# A nanobody against an Imm1 family immunity protein

The target is an Imm1 family immunity protein from an uncultured *Jatrophihabitans* species, and the sequence shown may be only one domain of it. The binder is a nanobody, a single antibody domain that reaches its target mainly through three loops, CDR1, CDR2 and CDR3. None of the binders described here has been made or tested in a lab: the structures and the binding effects are all computed predictions.

Target: MTDVTMTWDGDDGEVVNPPVEELVRRIRALDGQRLTIVTLQSETGYFAVGGSAFDGLVVYADLGDGDFWSVLSPVTSSTRTVTVVAGGQPGDYEERLVTTAEVAVSAATQFLASGTLSGDAEWIKS

Starting nanobody: EVQLVESGGGLVQTGGSLRLSCTASGSIRYFIFMGWYRQVPGTQYELVAGILMPGPPVYEDSVKGRFTISRDNAKNTLYLQMNSLKPEDTGMYYCAGRRVNKTPDSWGQGTQVTVSS

Computed backbone of the complex, before any changes:
Amino acid sequence: MTDVTMTWDGDDGEVVNPPVEELVRRIRALDGQRLTIVTLQSETGYFAVGGSAFDGLVVYADLGDGDFWSVLSPVTSSTRTVTVVAGGQPGDYEERLVTTAEVAVSAATQFLASGTLSGDAEWIKS
Amino acid sequence: EVQLVESGGGLVQTGGSLRLSCTASGSIRYFIFMGWYRQVPGTQYELVAGILMPGPPVYEDSVKGRFTISRDNAKNTLYLQMNSLKPEDTGMYYCAGRRVNKTPDSWGQGTQVTVSS
Repeated sequence: MTDVTMTWDGDDGEVVNPPVEELVRRIRALDGQRLTIVTLQSETGYFAVGGSAFDGLVVYADLGDGDFWSVLSPVTSSTRTVTVVAGGQPGDYEERLVTTAEVAVSAATQFLASGTLSGDAEWIKS
Repeated sequence: EVQLVESGGGLVQTGGSLRLSCTASGSIRYFIFMGWYRQVPGTQYELVAGILMPGPPVYEDSVKGRFTISRDNAKNTLYLQMNSLKPEDTGMYYCAGRRVNKTPDSWGQGTQVTVSS
């Protein structure tokens, strides 16, 4: 219904209402160095995938209700930290917040389609 | 363009506390990073504390344990709680926000923090 704008770093492009295959390709291209973030922005919502599709991704959503949501890892509950570069900014993230490209793609595709959190992922308030 | 306005600076004795606020004219949820920067005149800006949206805060080593950054997207406000202040913390403090899309960072005009001995 509402327009969704995809943006990314590196060459700093944007596309309004991207095809799903382009969203997927850009998430899978994240390398944590030159290409570090893909965002989806709508009038009421914001969604971001940051990091490296090869080493780990962080996923965030804001549905316009004042809360932020993060995806939990499907494979670890460790609170030890690892460095993830998102939007060109290094951060120390607990391993339990660092997920896989498959989870990130599924969550991003759901947000693009409906502006909602994927029921297939586990989310924690940040 | 979202405008940022800082407040909460002032004169305080060593060991004191201040809380800085940065209020935006619009939504801050689209900033992928927001931070507090400080400048002593004649020097480069240095990042004091920052927060990726939403993510772990980052702090300059000299302020870890004393300063706490937070953001309240419902109020479009970024905060810096500064405890155990030292004369070395004296400077002009600026709020800034970064978007992905080549838009220049948004910056406030600054608020002065002066810590007396």

Residues are numbered sequentially along each chain, not by an antibody numbering scheme.

The target's site is a patch of strands and the loops beside them. It mixes greasy and aromatic residues (Trp8, Ile37, Tyr46, Tyr60, Phe68, Tyr93) with acidic ones (Asp9, Asp12, Asp62, Asp92). A stretch from Gln89 to Gly91 lies next to the nanobody's CDR2.

## Between CDR2 and CDR3

Does the nanobody bind the target better with L52D? No, worse, by prediction. In the starting design, the binder's Leu52, in CDR2, rests against the target's Gln89. The model does not settle on a position for Asp52. A likely reason is that a small, charged side chain cannot replace leucine's greasy contact. The starting design remains the working design.

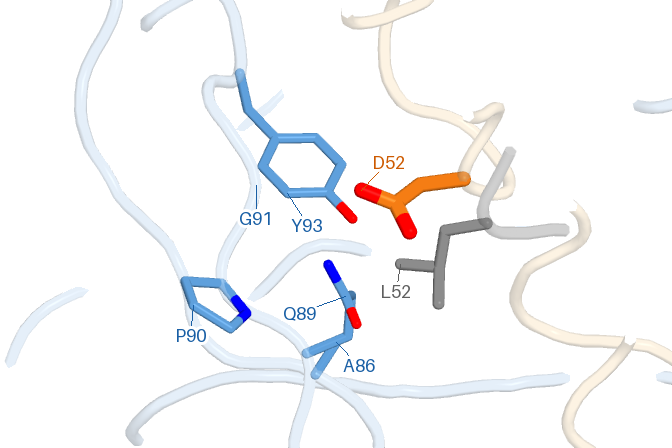
L52D in CDR2, with the old side chain in gray, the new one in orange and the target's Gln89, Pro90 and Tyr93 among the residues in blue. Dashes in these pictures mark polar contacts in a single prediction; the text goes by what most predictions agree on, which may be fewer bonds.

Is T103K tighter, looser, or the same in binding? About the same, as modelled. Thr103 sits in the binder's CDR3 without a steady contact to the target, and Lys103 finds none either. With nothing lost or gained there, a flat result is unsurprising. The swap is not carried forward.

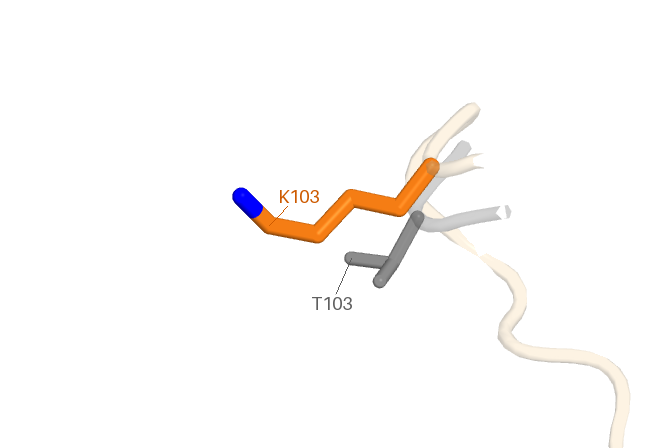
T103K in CDR3, with no target residue close enough to be drawn.

Does P56V strengthen, weaken or preserve binding to the target? It strengthens it, by this estimate. The binder's Pro56, in CDR2, touches the target's Asp92 and Tyr93. Val56 keeps only Tyr93, and the binder's Val100 also loses its contact with Asp9. The contacts therefore don't explain the gain. Val56 joins the working design.

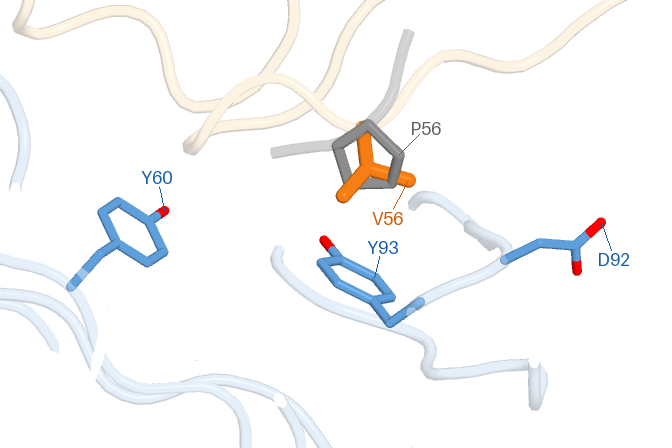
P56V in CDR2, beside the target's Tyr60, Asp92 and Tyr93.

Where does the V100P variant rank against the working design? Below it, in predicted binding. Val100, in the binder's CDR3, nestles among the target's Thr7, Trp8, Ile37 and Thr39. Pro100 keeps only Thr39. The lost contact with greasy neighbors such as Trp8 and Ile37 probably accounts for much of the drop. Val100 stays.

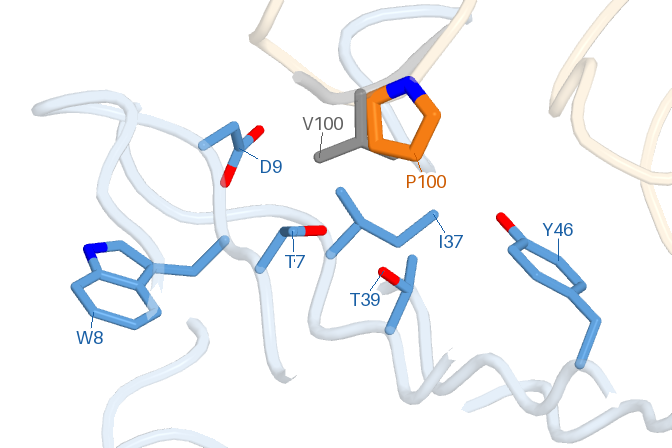
V100P in CDR3, near the target's Thr7, Trp8, Ile37 and Thr39.

## Position 29 in CDR1

How does the R29Y variant bind the target compared with the working design? Much more weakly, the prediction says. The binder's Arg29 forms a salt bridge with the target's Asp62 and also lies against Phe68. Tyr29 has no clear position in the model. It carries no positive charge to pair with Asp62, which probably hurts. Arg29 stays.

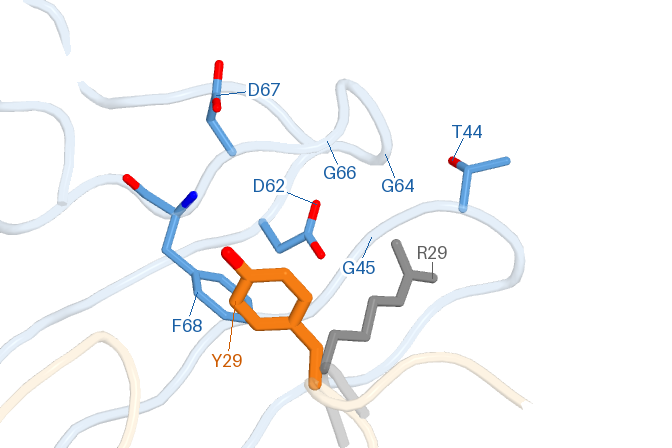
R29Y in CDR1, laid onto the earlier design's pose, near the target's Thr44, Asp62 and Phe68.

Does the nanobody bind better with R29K, which keeps a positive charge at this position? No, it is predicted to bind worse, though the drop is smaller than with tyrosine. Arg29 again gives up its salt bridge to Asp62 and its contact with Phe68, and the model leaves Lys29 unplaced. Charge alone seems not to be enough; arginine's larger head group may matter too. The working design is unchanged.

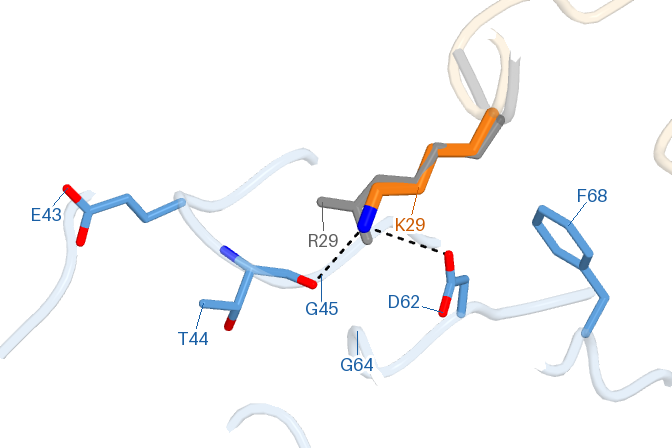
R29K in CDR1, near the target's Glu43, Asp62 and Phe68.

With R29Y and M53F made together, is the binding tighter, looser, or the same? Far looser, by the model's reckoning. Besides the contacts of Arg29, this variant puts at stake those of the binder's Met53 in CDR2, which lies against the target's Tyr46, Tyr60 and Phe68 while its backbone hydrogen-bonds to Tyr93. Neither new side chain is placed with confidence. R29Y alone is already predicted to be far worse, so this pair can't show what M53F adds. Neither swap is kept.

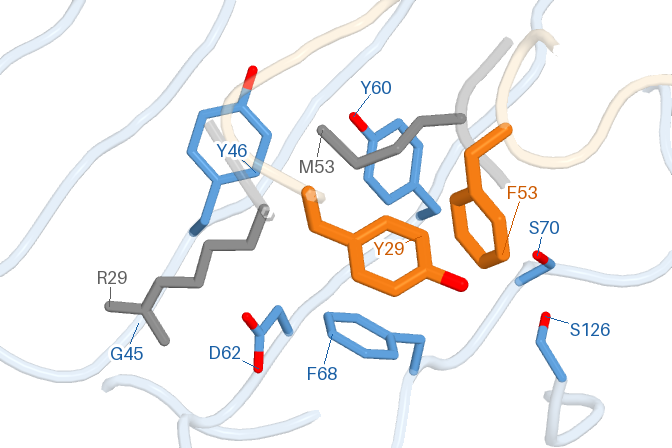
R29Y with M53F, near the target's Tyr46, Tyr60, Asp62 and Phe68.

Does R29N strengthen, weaken or preserve binding? It weakens it severely, by this estimate. Asn29 is polar but shorter than arginine and uncharged, so it is poorly suited to replace the salt bridge with the target's Asp62. Its position, too, is left uncertain. Arg29 remains in the working design.

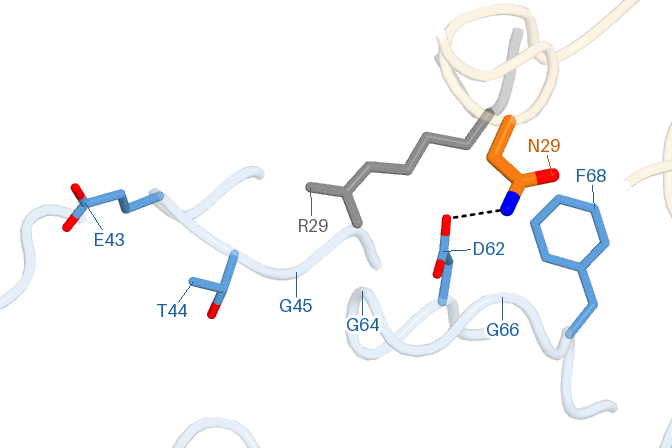
R29N in CDR1, near the target's Thr44, Asp62 and Phe68.

## CDR3 again, and the far end of CDR2

Where should the V100W variant be ranked? Far below the working design, on predicted binding. Val100 has its four target neighbors, Thr7, Trp8, Ile37 and Thr39, while Trp100 gets no reliable placement. Tryptophan is greasy, like valine, but much bulkier, so size is the likelier problem. Val100 stays.

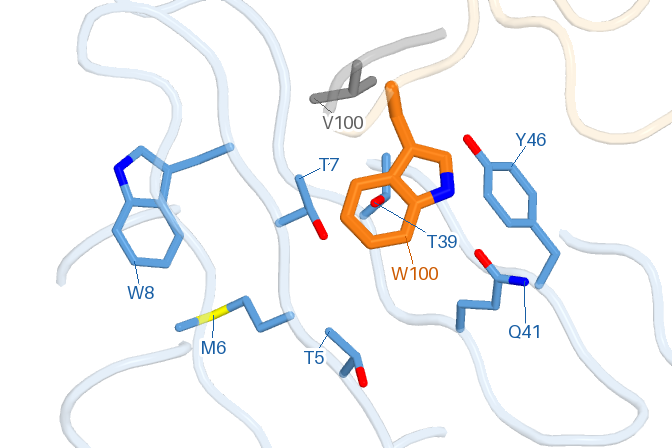
V100W in CDR3, laid onto the earlier design's pose, near the target's Thr7, Trp8 and Thr39.

How does the V58G variant bind compared with the working design? More weakly, according to the prediction. The binder's Val58, late in CDR2, only grazes the target's Gln89, Pro90 and Gly91. Glycine has no side chain to offer even that, and it may also make the loop more flexible. Val58 is retained.

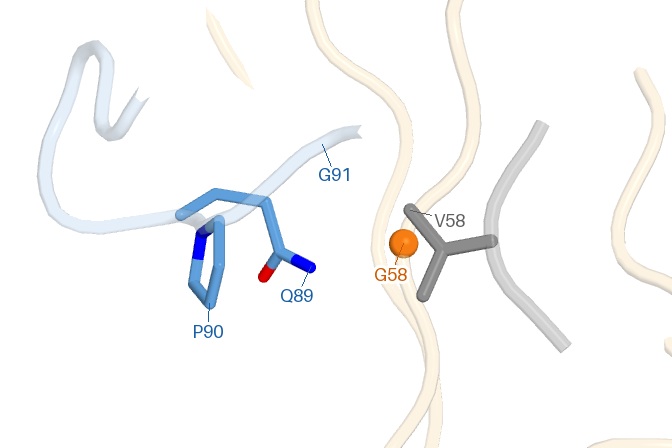
V58G in CDR2, near the target's Gln89, Pro90 and Gly91.

Does the nanobody bind better with R29Y and K102Y together? No, far worse, as computed. Arg29's salt bridge to the target's Asp62 is again at stake, while the binder's Lys102, in CDR3, has only a faint contact with Asp12. Neither tyrosine is confidently placed. R29Y alone is predicted to do similar damage, so the effect of K102Y stays unknown. Both original residues remain.

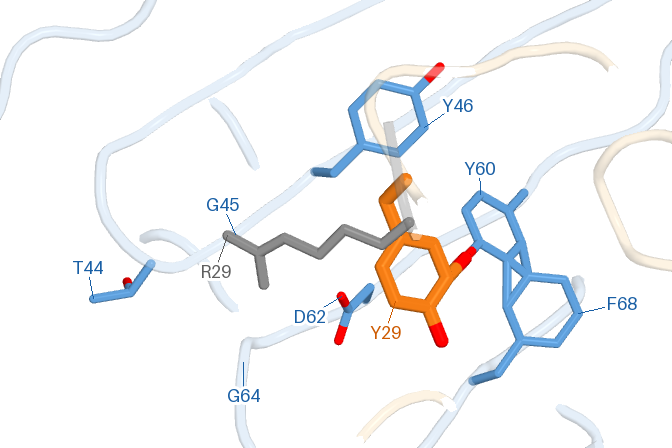
R29Y, from the variant that also carries K102Y, near the target's Tyr46, Asp62 and Phe68.

## The tip of CDR2

Is G55R tighter, looser, or the same? Much tighter, in the model. Gly55, in the binder's CDR2, has no steady target contact. The side chain of Arg55 reaches the target's Ser126, packing against it and hydrogen-bonding to its backbone. Elsewhere, the binder's Arg29 gains a hydrogen bond to the backbone of Asp62. These added contacts plausibly drive the gain. Arg55 joins Val56 in the working design.

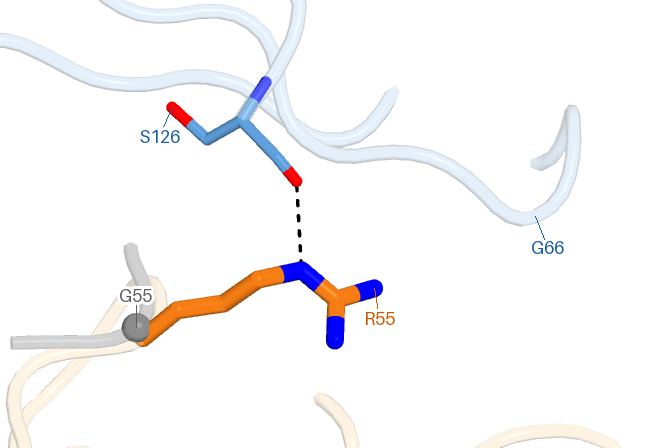
G55R in CDR2, near the target's Gly66 and Ser126.

Does M53F, now on its own, strengthen, weaken or preserve binding? It weakens it greatly, by this estimate. Phe53 keeps Tyr60 and the backbone hydrogen bond to Tyr93, and picks up the target's Tyr46 and Ala48, but loses Phe68. Nearby, the binder's Pro54 lets go of Phe68 and Ser126, and Arg55 loses its hydrogen bond to Ser126. The rigid, bulky ring may disturb its neighbors. Met53 stays.

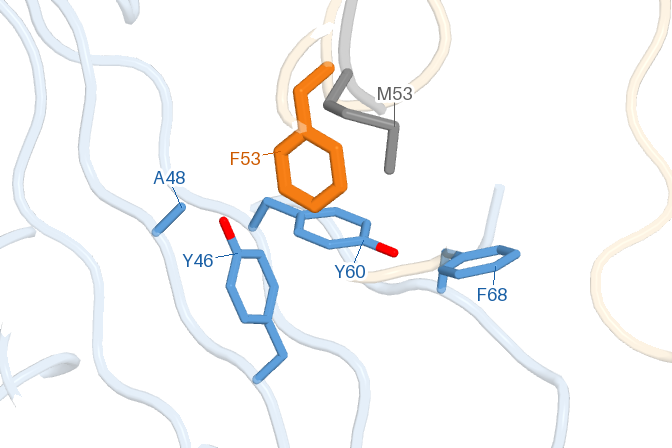
M53F in CDR2, near the target's Tyr46, Ala48, Tyr60 and Phe68.

Where does the variant with I32N and M53F together rank? Far below the working design, again by prediction. The binder's Ile32, in CDR1, packs against the target's Ile37 and Gly87, whereas Asn32 makes only light contact there. Phe53 keeps Tyr60 but loses Phe68, as does Pro54. M53F alone is already predicted to be far worse, so the share due to I32N is unclear. Neither is carried forward.

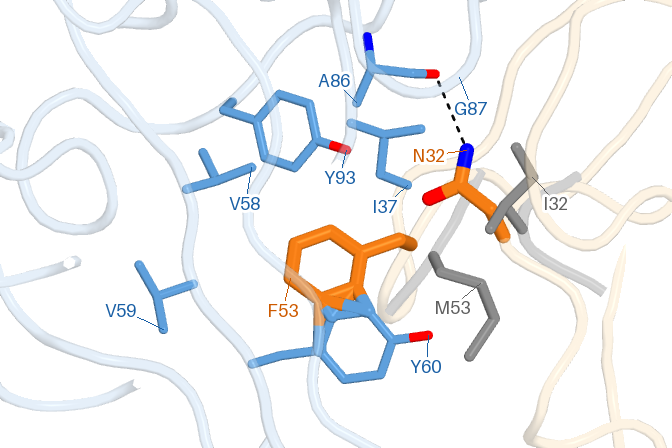
M53F with I32N, near the target's Ile37, Tyr60, Gly87 and Tyr93.

How does the variant with L52V and R55N together bind compared with the working design? More tightly, the model predicts. Val52 keeps the target's Gln89, gains Gly91 and loses Tyr93. Asn55 only skims Ser126, giving up Arg55's hydrogen bond. The binder's Arg29 packs more broadly, on Gly45, Tyr46 and Asp62, but several other contacts go, including Arg98's hydrogen bond to Gly87. The contacts don't clearly explain the gain, and neither swap's share is known. Both are kept.

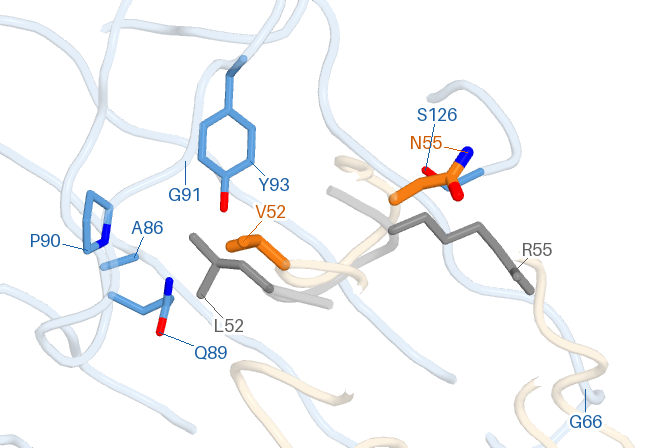
L52V with R55N in CDR2, near the target's Gln89, Gly91, Tyr93 and Ser126.

## The finished design

This last variant is the best overall, predicted to bind far better than the start. It carries L52V, P56V and, at position 55, asparagine in place of the original glycine.

Final nanobody: EVQLVESGGGLVQTGGSLRLSCTASGSIRYFIFMGWYRQVPGTQYELVAGIVMPNVPVYEDSVKGRFTISRDNAKNTLYLQMNSLKPEDTGMYYCAGRRVNKTPDSWGQGTQVTVSS

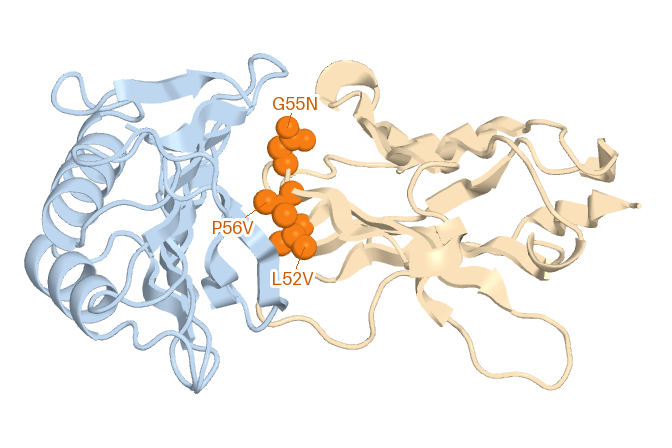
The whole final complex, with the target in pale blue, the binder in pale orange and the side chains that differ from the start as orange spheres.

## What this target wants from a binder

The predictions favor arginine at position 29, facing the target's Asp62 and Phe68. Tyrosine, asparagine and even lysine all fare worse there, so a positive charge alone is not enough.

In CDR3, position 100 favors a compact, greasy side chain against Trp8 and Ile37. Valine does better than either proline or the much larger tryptophan. Position 103 appears indifferent to lysine.

CDR2 carries much of the rest. Position 53 favors flexible methionine over phenylalanine, beside Tyr60 and Phe68. Position 52 calls for a greasy residue near Gln89: aspartate hurts, while valine appears only in a successful pair, so its advantage over leucine is unproven. Valine is favored over proline at 56 and over glycine at 58. At 55, arginine improves on glycine, but whether asparagine is better still can't be separated from L52V.

What to avoid, on these predictions, is losing the arginine opposite Asp62, putting an acid at position 52, or forcing large aromatic rings into positions 53 and 100.